Designing a minibinder against a bacterial STAS/SEC14 domain-containing protein

The target is a STAS/SEC14 domain-containing protein from bacteria.

Target sequence: MPYRIEYIENEGGLIVSWTGKIAADEVIQSYRDRFAPLERLKKLRYIITDYTEMEVFELKPEDIKIIAAISNHAAKNNRDLFAVAIMPKDFAFGLARMFQSYADDDTTGWHTLVTRTRKEAEEWLYGALSPDLKFRNP

Starting binder sequence: MSLAEKVFKTEDDLFDLYRDVAKGLNAPEKRELKDLYHKYFILAYDLGEKVPKVKGKEEEEKIIKELEKIAEEYPKEVEELVKEFEERRKAAQ

A model of the two together, with the target as the first chain:
């Protein structure tokens, strides 16, 4: 499986990490998986989607619309979410910003960012939520 | 600047203008602006998909010209759309 979802319960954090070649149906499924347990969704404070180890990104603009729709539906149960994508590669960065245009508006209430590095993502969350975040379970 | 980098810069400039203009708009107006941004983003994205297949300077120059066309047309259409929004607001007073 090209992605891993880690729940950091004490921080209300979710980290989705990707490796290798990424197909559109896998990304779509990861969005269903990350929001599926309703009680977890309600408790989330942040999501990090980490594409650092991604090599091939097969998503197209129409796929972005699908994951945005999933996210907009999920937002009905959590309007205070901080979502950051780590996208080192230019060829996929534009698609991440397209997603941001759908998800970071009056529809979701979410705060979103697209960054190049894990350090940048963590620093943004330190400032937005708490400098005490560890981004791991005890 | 490589051809891939030129495509990325075009995509980046499209988003930046969308983001900056959207700050002053209400929800219906933002939706219209998003549609315009998405139209031009898809044009740039489709050019980007051609980049790995480019053979020679003629094909490269053709893509550069299309990117330049996007860069010229999109801001003008954004400006026209914003003017339409302003006229609608005056008519509603």
């Amino acid at each position: 499986m090209p992605y891993r979802i880690e729940y950091i319960e004490n921080e209300g954090g979710l980290i989705v990490s990707w490796t290798g070649k990424i197909a559109a149906d896998e990304v779509i499924q990861s969005y269903r998986d990350r929001f599926a347990p309703l009680e977890r969704l309600k408790k989330l404070r942040y999501i990090i989607t980490d594409y650092t180890e991604m090599e091939v990104f097969e998503l197209k603009p129409e796929d972005i619309k699908i994951i945005a729709a999933i996210s907009n539906h999920a937002a009905k149960n959590n309007r205070d979410l901080f979502a950051v994508a780590i996208m080192p590669k230019d060829f996929a960065f534009g698609l991440a910003r397209m997603f941001q245009s759908y998800a970071d508006d009056d529809t979701t209430g979410w705060h979103t960012l697209v960054t190049r590095t894990r350090k940048e993502a963590e620093e943004w969350l330190y400032g937005a939520l708490s400098p005490d975040l560890k981004f791991r379970n005890p | 600047m490589s051809l891939a980098e030129k495509v990325f810069k075009t995509e980046d400039d499209l988003f930046d203008l969308y983001r900056d203009v959207a700050k002053g708009l209400n929800a219906p107006e933002k939706r219209e602006l998003k549609d315009l941004y998405h139209k031009y983003f898809i044009l740039a994205y489709d050019l980007g998909e051609k980049v790995p297949k480019v053979k020679g300077k003629e094909e490269e120059e053709k893509i550069i010209k299309e990117l330049e066309k996007i860069a010229e047309e999109y801001p003008k259409e954004v400006e026209e759309l914003v003017k339409e929004f302003e006229e609608r607001r005056k008519a509603a007073q």

All structures and binding effects here are computed rather than measured, so they may be mistaken.

The first candidate changes binder Ala27 to Ser, and the predicted result is neutral. Ala27, on the binder's second helix, only grazes target Asp106. Serine adds a hydroxyl that could bond to a carboxylate, but in this model it stays at the edge of contact too. The starting design remains the running best.

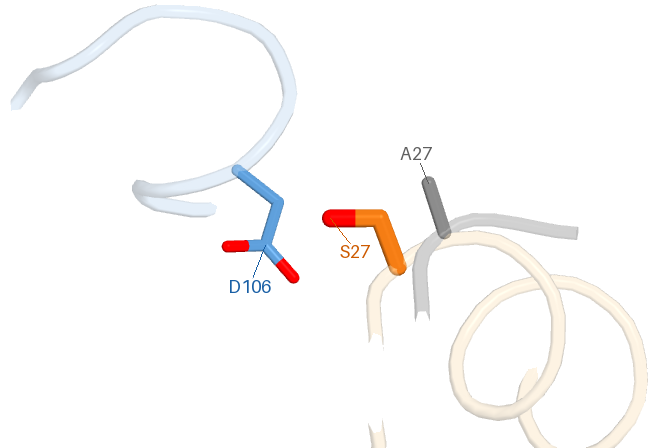
Ala27 to Ser beside target Asp106, with the old side chain in gray, the new one in orange and the target in blue. Dashes in these pictures mark polar contacts in a single prediction; only those that persist from model to model count as bonds in the text.

The next candidate combines Phe8 to Tyr, Ala27 to Leu, Phe41 to Met and Glu49 to Asp. What these changes do to predicted binding is weaken it greatly. Beforehand, binder Phe8 rests on target Asp90 and Phe93, Ala27 lies near target Asp106, Phe41 covers target Gly94, Leu95 and Met98, and Glu49 forms a salt bridge with target Lys60. Afterward the binder cannot be placed reliably on the target, so there are no new contacts to interpret. No single change can be blamed, and all are dropped.

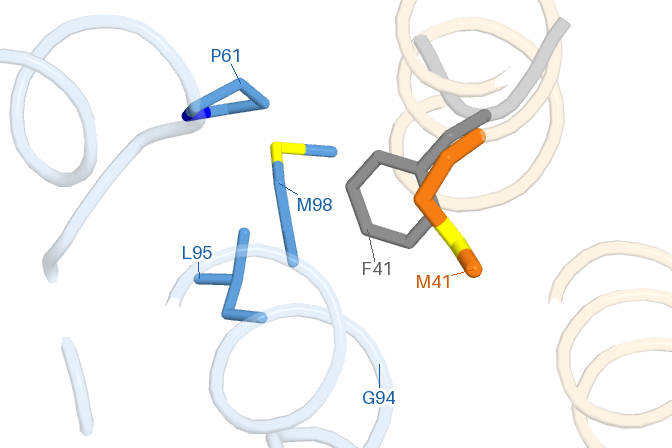
Phe41 to Met, with target Pro61, Gly94, Leu95 and Met98.

Introduced into the running best, Lys34 to Tyr produces a large loss in predicted binding. The lysine reaches from the second helix to hydrogen bond with the backbone of target Ser101. With tyrosine, no dependable bound arrangement emerges. A rigid ring may fit poorly where a slender, flexible, positively charged side chain sat. Lys34 stays.

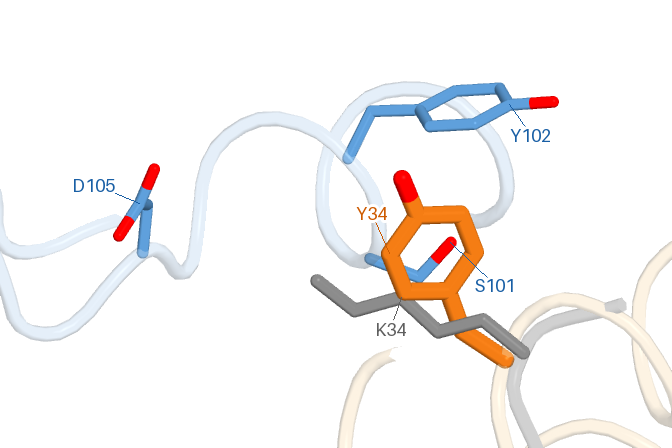
Lys34 to Tyr, with target Ser101, Tyr102 and Asp105.

With Phe8 to Asn, Lys34 to Arg, Tyr45 to Trp and Glu87 to Lys, the binder is predicted to rank above the running best. Arg34 trades the lysine's backbone hydrogen bond for packing against target Ser101 and Tyr102 and a salt bridge with target Asp105. Farther along the second helix, Trp45 loses the tyrosine's hydrogen bond to the backbone of target Leu59 but lays its broader ring over the same target Lys60, Pro61 and Leu95. On the first helix, Asn8 keeps contact with target Asp90 and leaves target Phe93. Position 87, on the third helix, has no lasting target contact in either form.

Elsewhere, binder Phe15 now meets target Gln100, and binder Tyr18 bonds to the backbone of target Ser101. The new charge pair is a plausible contributor, but the gain belongs to the set. All four changes are carried forward.

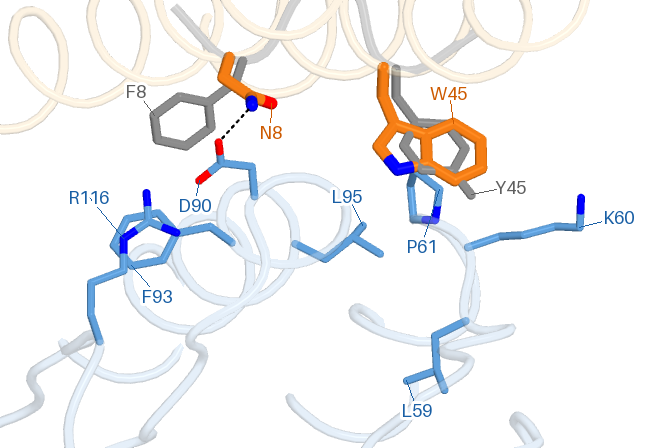
Tyr45 to Trp and Phe8 to Asn, with target residues including Lys60, Pro61, Asp90, Phe93 and Leu95.

Changing Phe41 to Arg sharply weakens predicted binding. The phenylalanine, on the second helix, lies across target Gly94, Leu95 and Met98. Glycine has no side chain, so it leaves room for a ring between its nonpolar neighbors. The arginine candidate yields no trustworthy complex, plausibly because burying a charge in such a patch is costly. Phe41 is retained.

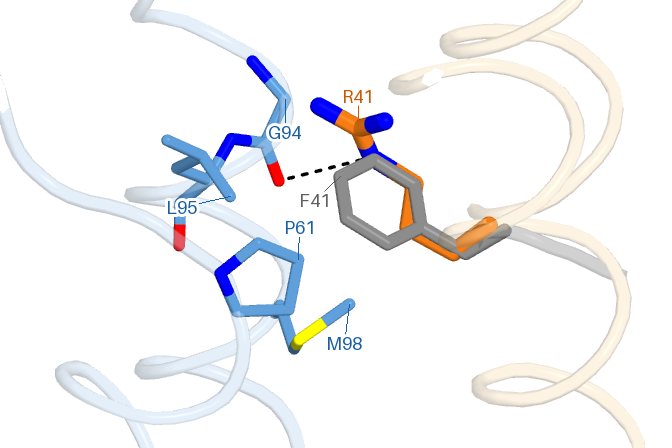
Phe41 to Arg, with target Pro61, Gly94, Leu95 and Met98.

Ala27 to Ser is now tried on the current running best, and the prediction is an improvement. Here the alanine has no steady contact with the target, whereas the serine sits against target Asp106 and hydrogen bonds to it. Binder Arg31 also gains a salt bridge with target Asp105. The same change was neutral earlier, which suggests that the intervening changes position this part of the helix so that the hydroxyl can reach its partner. A substitution's value can depend on its background. Ser27 is carried forward.

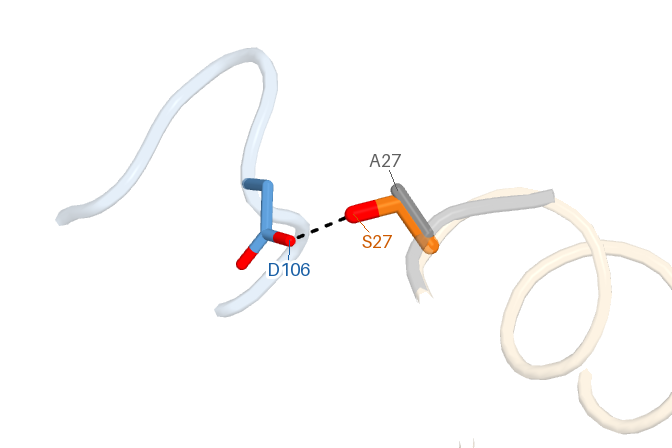
Ala27 to Ser, with target Asp106.

What Ile42 to Val does to predicted binding is leave it about as it is. Both side chains, on the second helix, touch target Pro61. Valine is branched and nonpolar like isoleucine but one carbon smaller, and that carbon appears to matter little. The running best keeps Ile42.

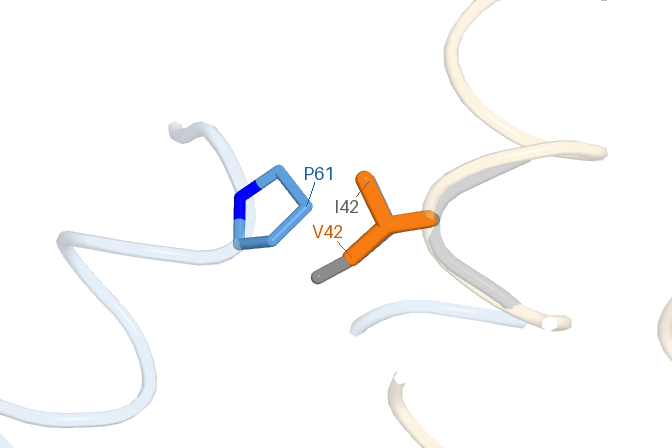
Ile42 to Val, with target Pro61.

Placed in the running best, His38 to Phe brings a steep drop in computed binding. The histidine, midway along the second helix, lies against target Met98 and Tyr102 and hydrogen bonds to target Ser101. Phenylalanine loses that bond, keeps the packing and extends to target Pro61 and Lys65. Binder Tyr37 also picks up target Met98, and binder Phe41 target Pro61. The added contacts do not account for the loss, though the larger ring may crowd the site and shift the helix. The change is discarded.

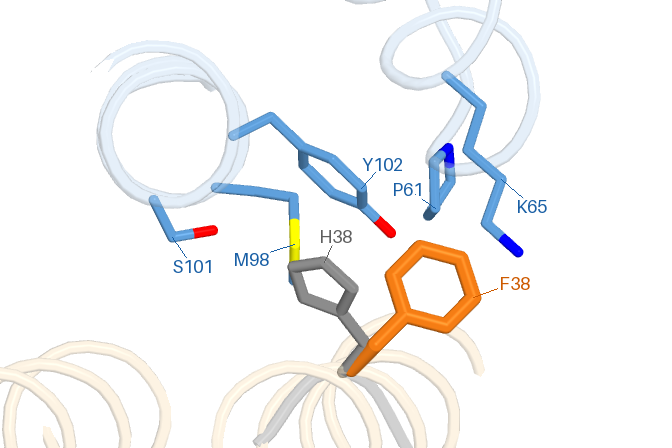
His38 to Phe, with target Pro61, Lys65, Met98, Ser101 and Tyr102.

With His38 to Val, the binder is expected to rank above the running best. Valine keeps the packing against target Met98 and Tyr102 and also gives up the bond to target Ser101, so losing that bond is unlikely by itself to explain the phenylalanine result. A compact side chain seems to fit here better than a ring. Elsewhere, binder Asp12 regains the salt bridge to target Arg97 that it had at the start, while Arg34 loses its bridge to target Asp105 and Ser27 keeps only its hydrogen bond to target Asp106. Val38 is carried forward.

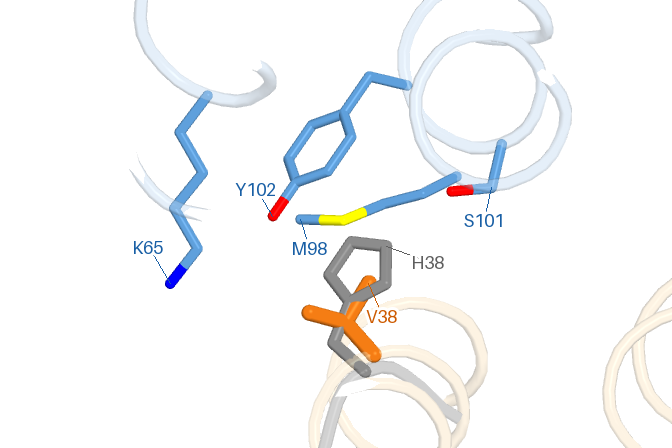
His38 to Val, with target Lys65, Met98, Ser101 and Tyr102.

Changing Asp12 to Asn leaves predicted binding essentially unchanged. The aspartate, on the first helix, pairs with target Arg97, while the uncharged asparagine only brushes target Phe93 and Arg97. This salt bridge apparently adds little, as is common when water competes for the charges. Asp12 stays.

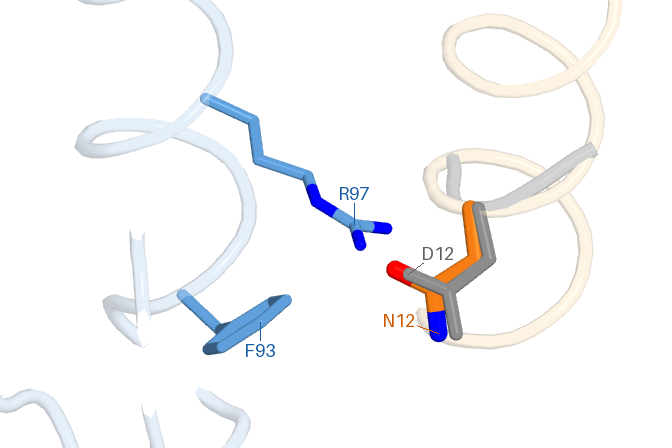
Asp12 to Asn, with target Phe93 and Arg97.

For Tyr18 to Met, the computed verdict is a neutral change. The tyrosine, on the first helix, leans on target Ser101 and hydrogen bonds to its backbone. Methionine preserves the packing without the bond, suggesting that the hydroxyl is dispensable. The running best keeps Tyr18.

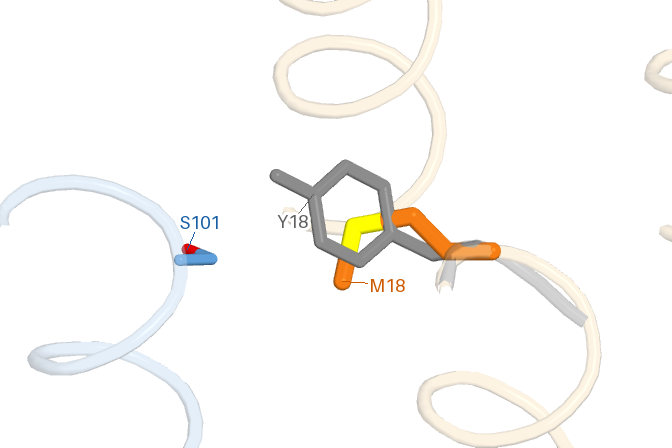
Tyr18 to Met, with target Ser101.

Another candidate combines Glu11 to Gln, Asp12 to Asn, Lys30 to Gly and Val38 to Ile. What they do to modelled binding is leave it much the same. Binder position 11 skims target Gly94 either way. Asn12 holds target Arg97 by a hydrogen bond in place of a salt bridge, Gly30 loses the lysine's bridge to target Asp106, and Ile38 meets target Met98 and Tyr102 as valine does. Salt bridges appear from binder Arg19, Arg34 and Glu49 to target Asp104, Asp105 and Lys60, respectively, while binder Tyr18 loses its bond to target Ser101. Gains and losses may cancel, and none of the changes is kept.

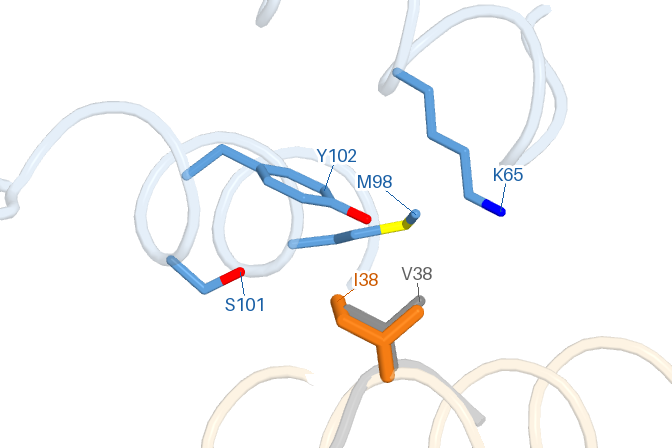
Val38 to Ile, with target Lys65, Met98, Ser101 and Tyr102.

Introduced on its own, Phe41 to Ile produces a large predicted loss in binding. The ring that covers target Gly94, Leu95 and Met98 is gone, and the binder no longer settles into a credible position. Isoleucine is nonpolar, so hydrophobicity alone appears insufficient. The patch probably favors the reach and flat face of phenylalanine, which stays.

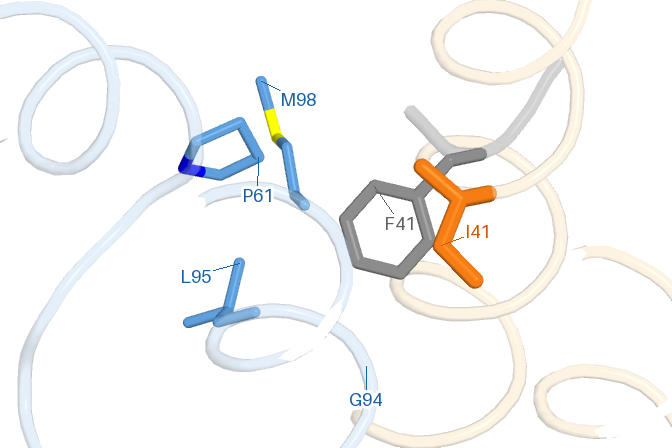
Phe41 to Ile, with target Pro61, Gly94, Leu95 and Met98.

With Ser27 to Tyr, Lys30 to Gln, Tyr37 to Phe and Phe41 to Asn, the binder is predicted to rank far below the running best. Tyr27 replaces the serine's hydrogen bond to target Asp106 with one to that residue's backbone, and lies against it and target Thr107. Gln30 turns the salt bridge with Asp106 into a hydrogen bond, and Phe37 adds target Arg97 to its contact with target Ser101. Asn41 bonds to the backbone of target Gly94 but abandons the ring's nonpolar packing.

Binder Ala4 gains contact with target Asp90, and binder Asn8 with the Asp90 backbone and target Phe93, while binder Arg31 loses its bridge to target Asp105. Removing Phe41 is the leading suspect, given the single changes there, although this candidate cannot isolate it. The set is dropped.

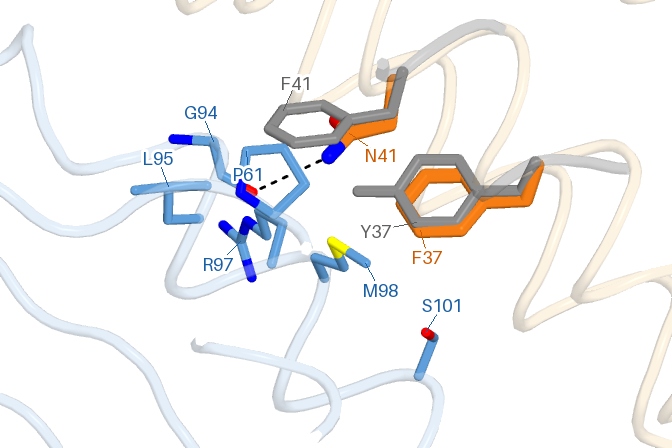
Phe41 to Asn and Tyr37 to Phe, with target Pro61, Gly94, Leu95, Arg97, Met98 and Ser101.

Together, Glu5 to Gln, Asn8 to Tyr, Val38 to Thr and Trp45 to Phe leave expected binding about the same. Binder position 5 has no stable target contact before or after. Tyr8 loses the asparagine's hydrogen bond to target Asp90 but rests on it and on target Phe91. Thr38, shaped like valine but more polar, makes only glancing contact with target Lys65, Met98 and Tyr102. Phe45 covers target Lys60, Pro61 and Leu95 as tryptophan does, and binder Glu49 gains a salt bridge to that lysine. The changes seem tolerated as a group, but the running best stands.

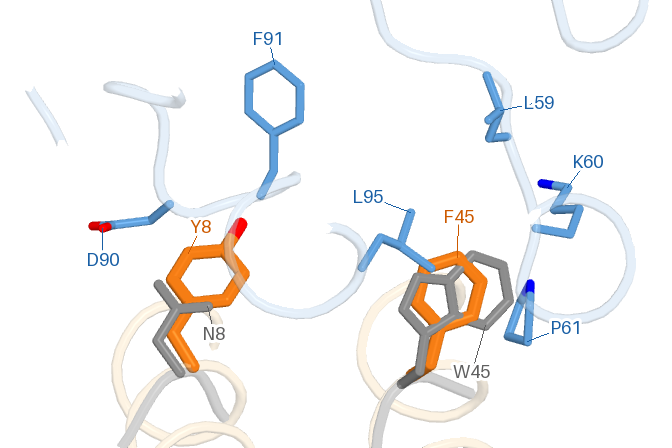
Trp45 to Phe and Asn8 to Tyr, with target Leu59, Lys60, Pro61, Asp90, Phe91 and Leu95.

For Glu11 to Ile, Asp12 to Trp, Lys30 to Glu and Arg34 to Val, the prediction is a major setback. In the running best, Glu11 lies near target Gly94, Asp12 and Lys30 pair with target Arg97 and Asp106, respectively, and Arg34 runs along target Ser101 and Tyr102. The candidate gives no reliable complex, so explanations are tentative. Glu30 could repel target Asp106, Trp12 could be too bulky, and Val34 could be too short to replace the arginine. None is adopted.

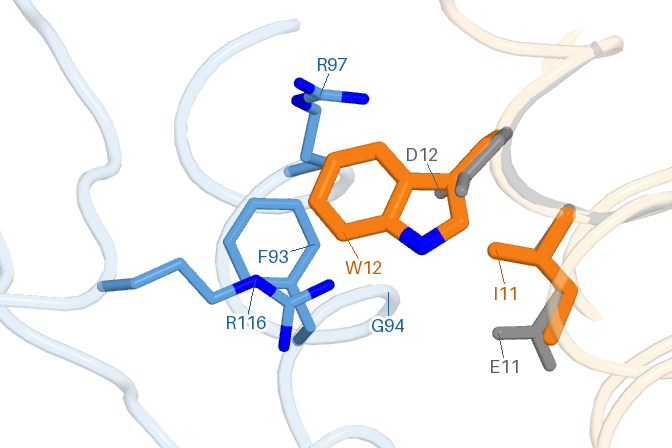
Asp12 to Trp and Glu11 to Ile, laid onto the earlier design's pose, with target Phe93, Gly94, Arg97 and Arg116.

The best design overall carries Phe8 to Asn, Ala27 to Ser, Lys34 to Arg, His38 to Val, Tyr45 to Trp and Glu87 to Lys. It is predicted to bind far better than the start, and its interface is modelled with confidence.

Final binder sequence: MSLAEKVNKTEDDLFDLYRDVAKGLNSPEKRELRDLYVKYFILAWDLGEKVPKVKGKEEEEKIIKELEKIAEEYPKEVEELVKEFEKRRKAAQ

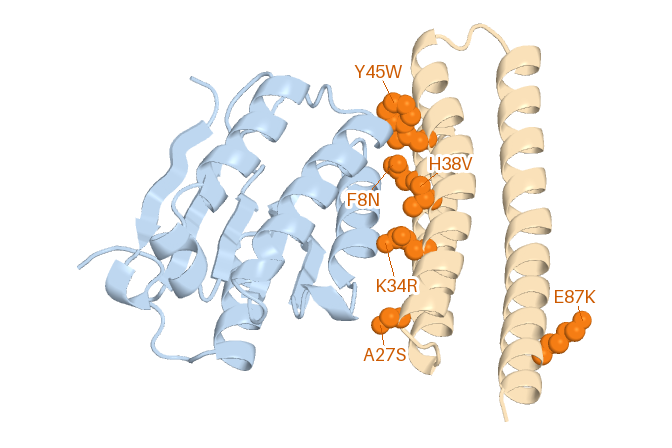
The whole final complex, with the target in pale blue, the binder in pale orange and the side chains that differ from the start as orange spheres.

The predictions favor a binder whose second helix presents a well-fitted nonpolar face. The clearest preference is for phenylalanine at position 41, over target Gly94, Leu95 and Met98. Position 38 favors a compact side chain such as valine against target Met98 and Tyr102, with isoleucine and threonine tolerated alongside other changes. Isoleucine or valine serves at 42 beside target Pro61, and each aromatic residue tried at 45 covers target Lys60, Pro61 and Leu95.

Near the target's acidic Asp105 and Asp106, the predictions favor hydrogen bond donors and positive charges, supplied by binder Ser27, Lys30 and Arg31, with the long, flexible Arg34 lying along target Ser101 and Tyr102. On the first helix, Phe15 rests on target Arg97 and Gln100, though it is never varied, and positions 8, 12 and 18 appear more forgiving. The changes to avoid, on these predictions, are replacing Phe41, putting phenylalanine at 38 or tyrosine at 34 and, less certainly, facing the target's acidic patch with a negative charge.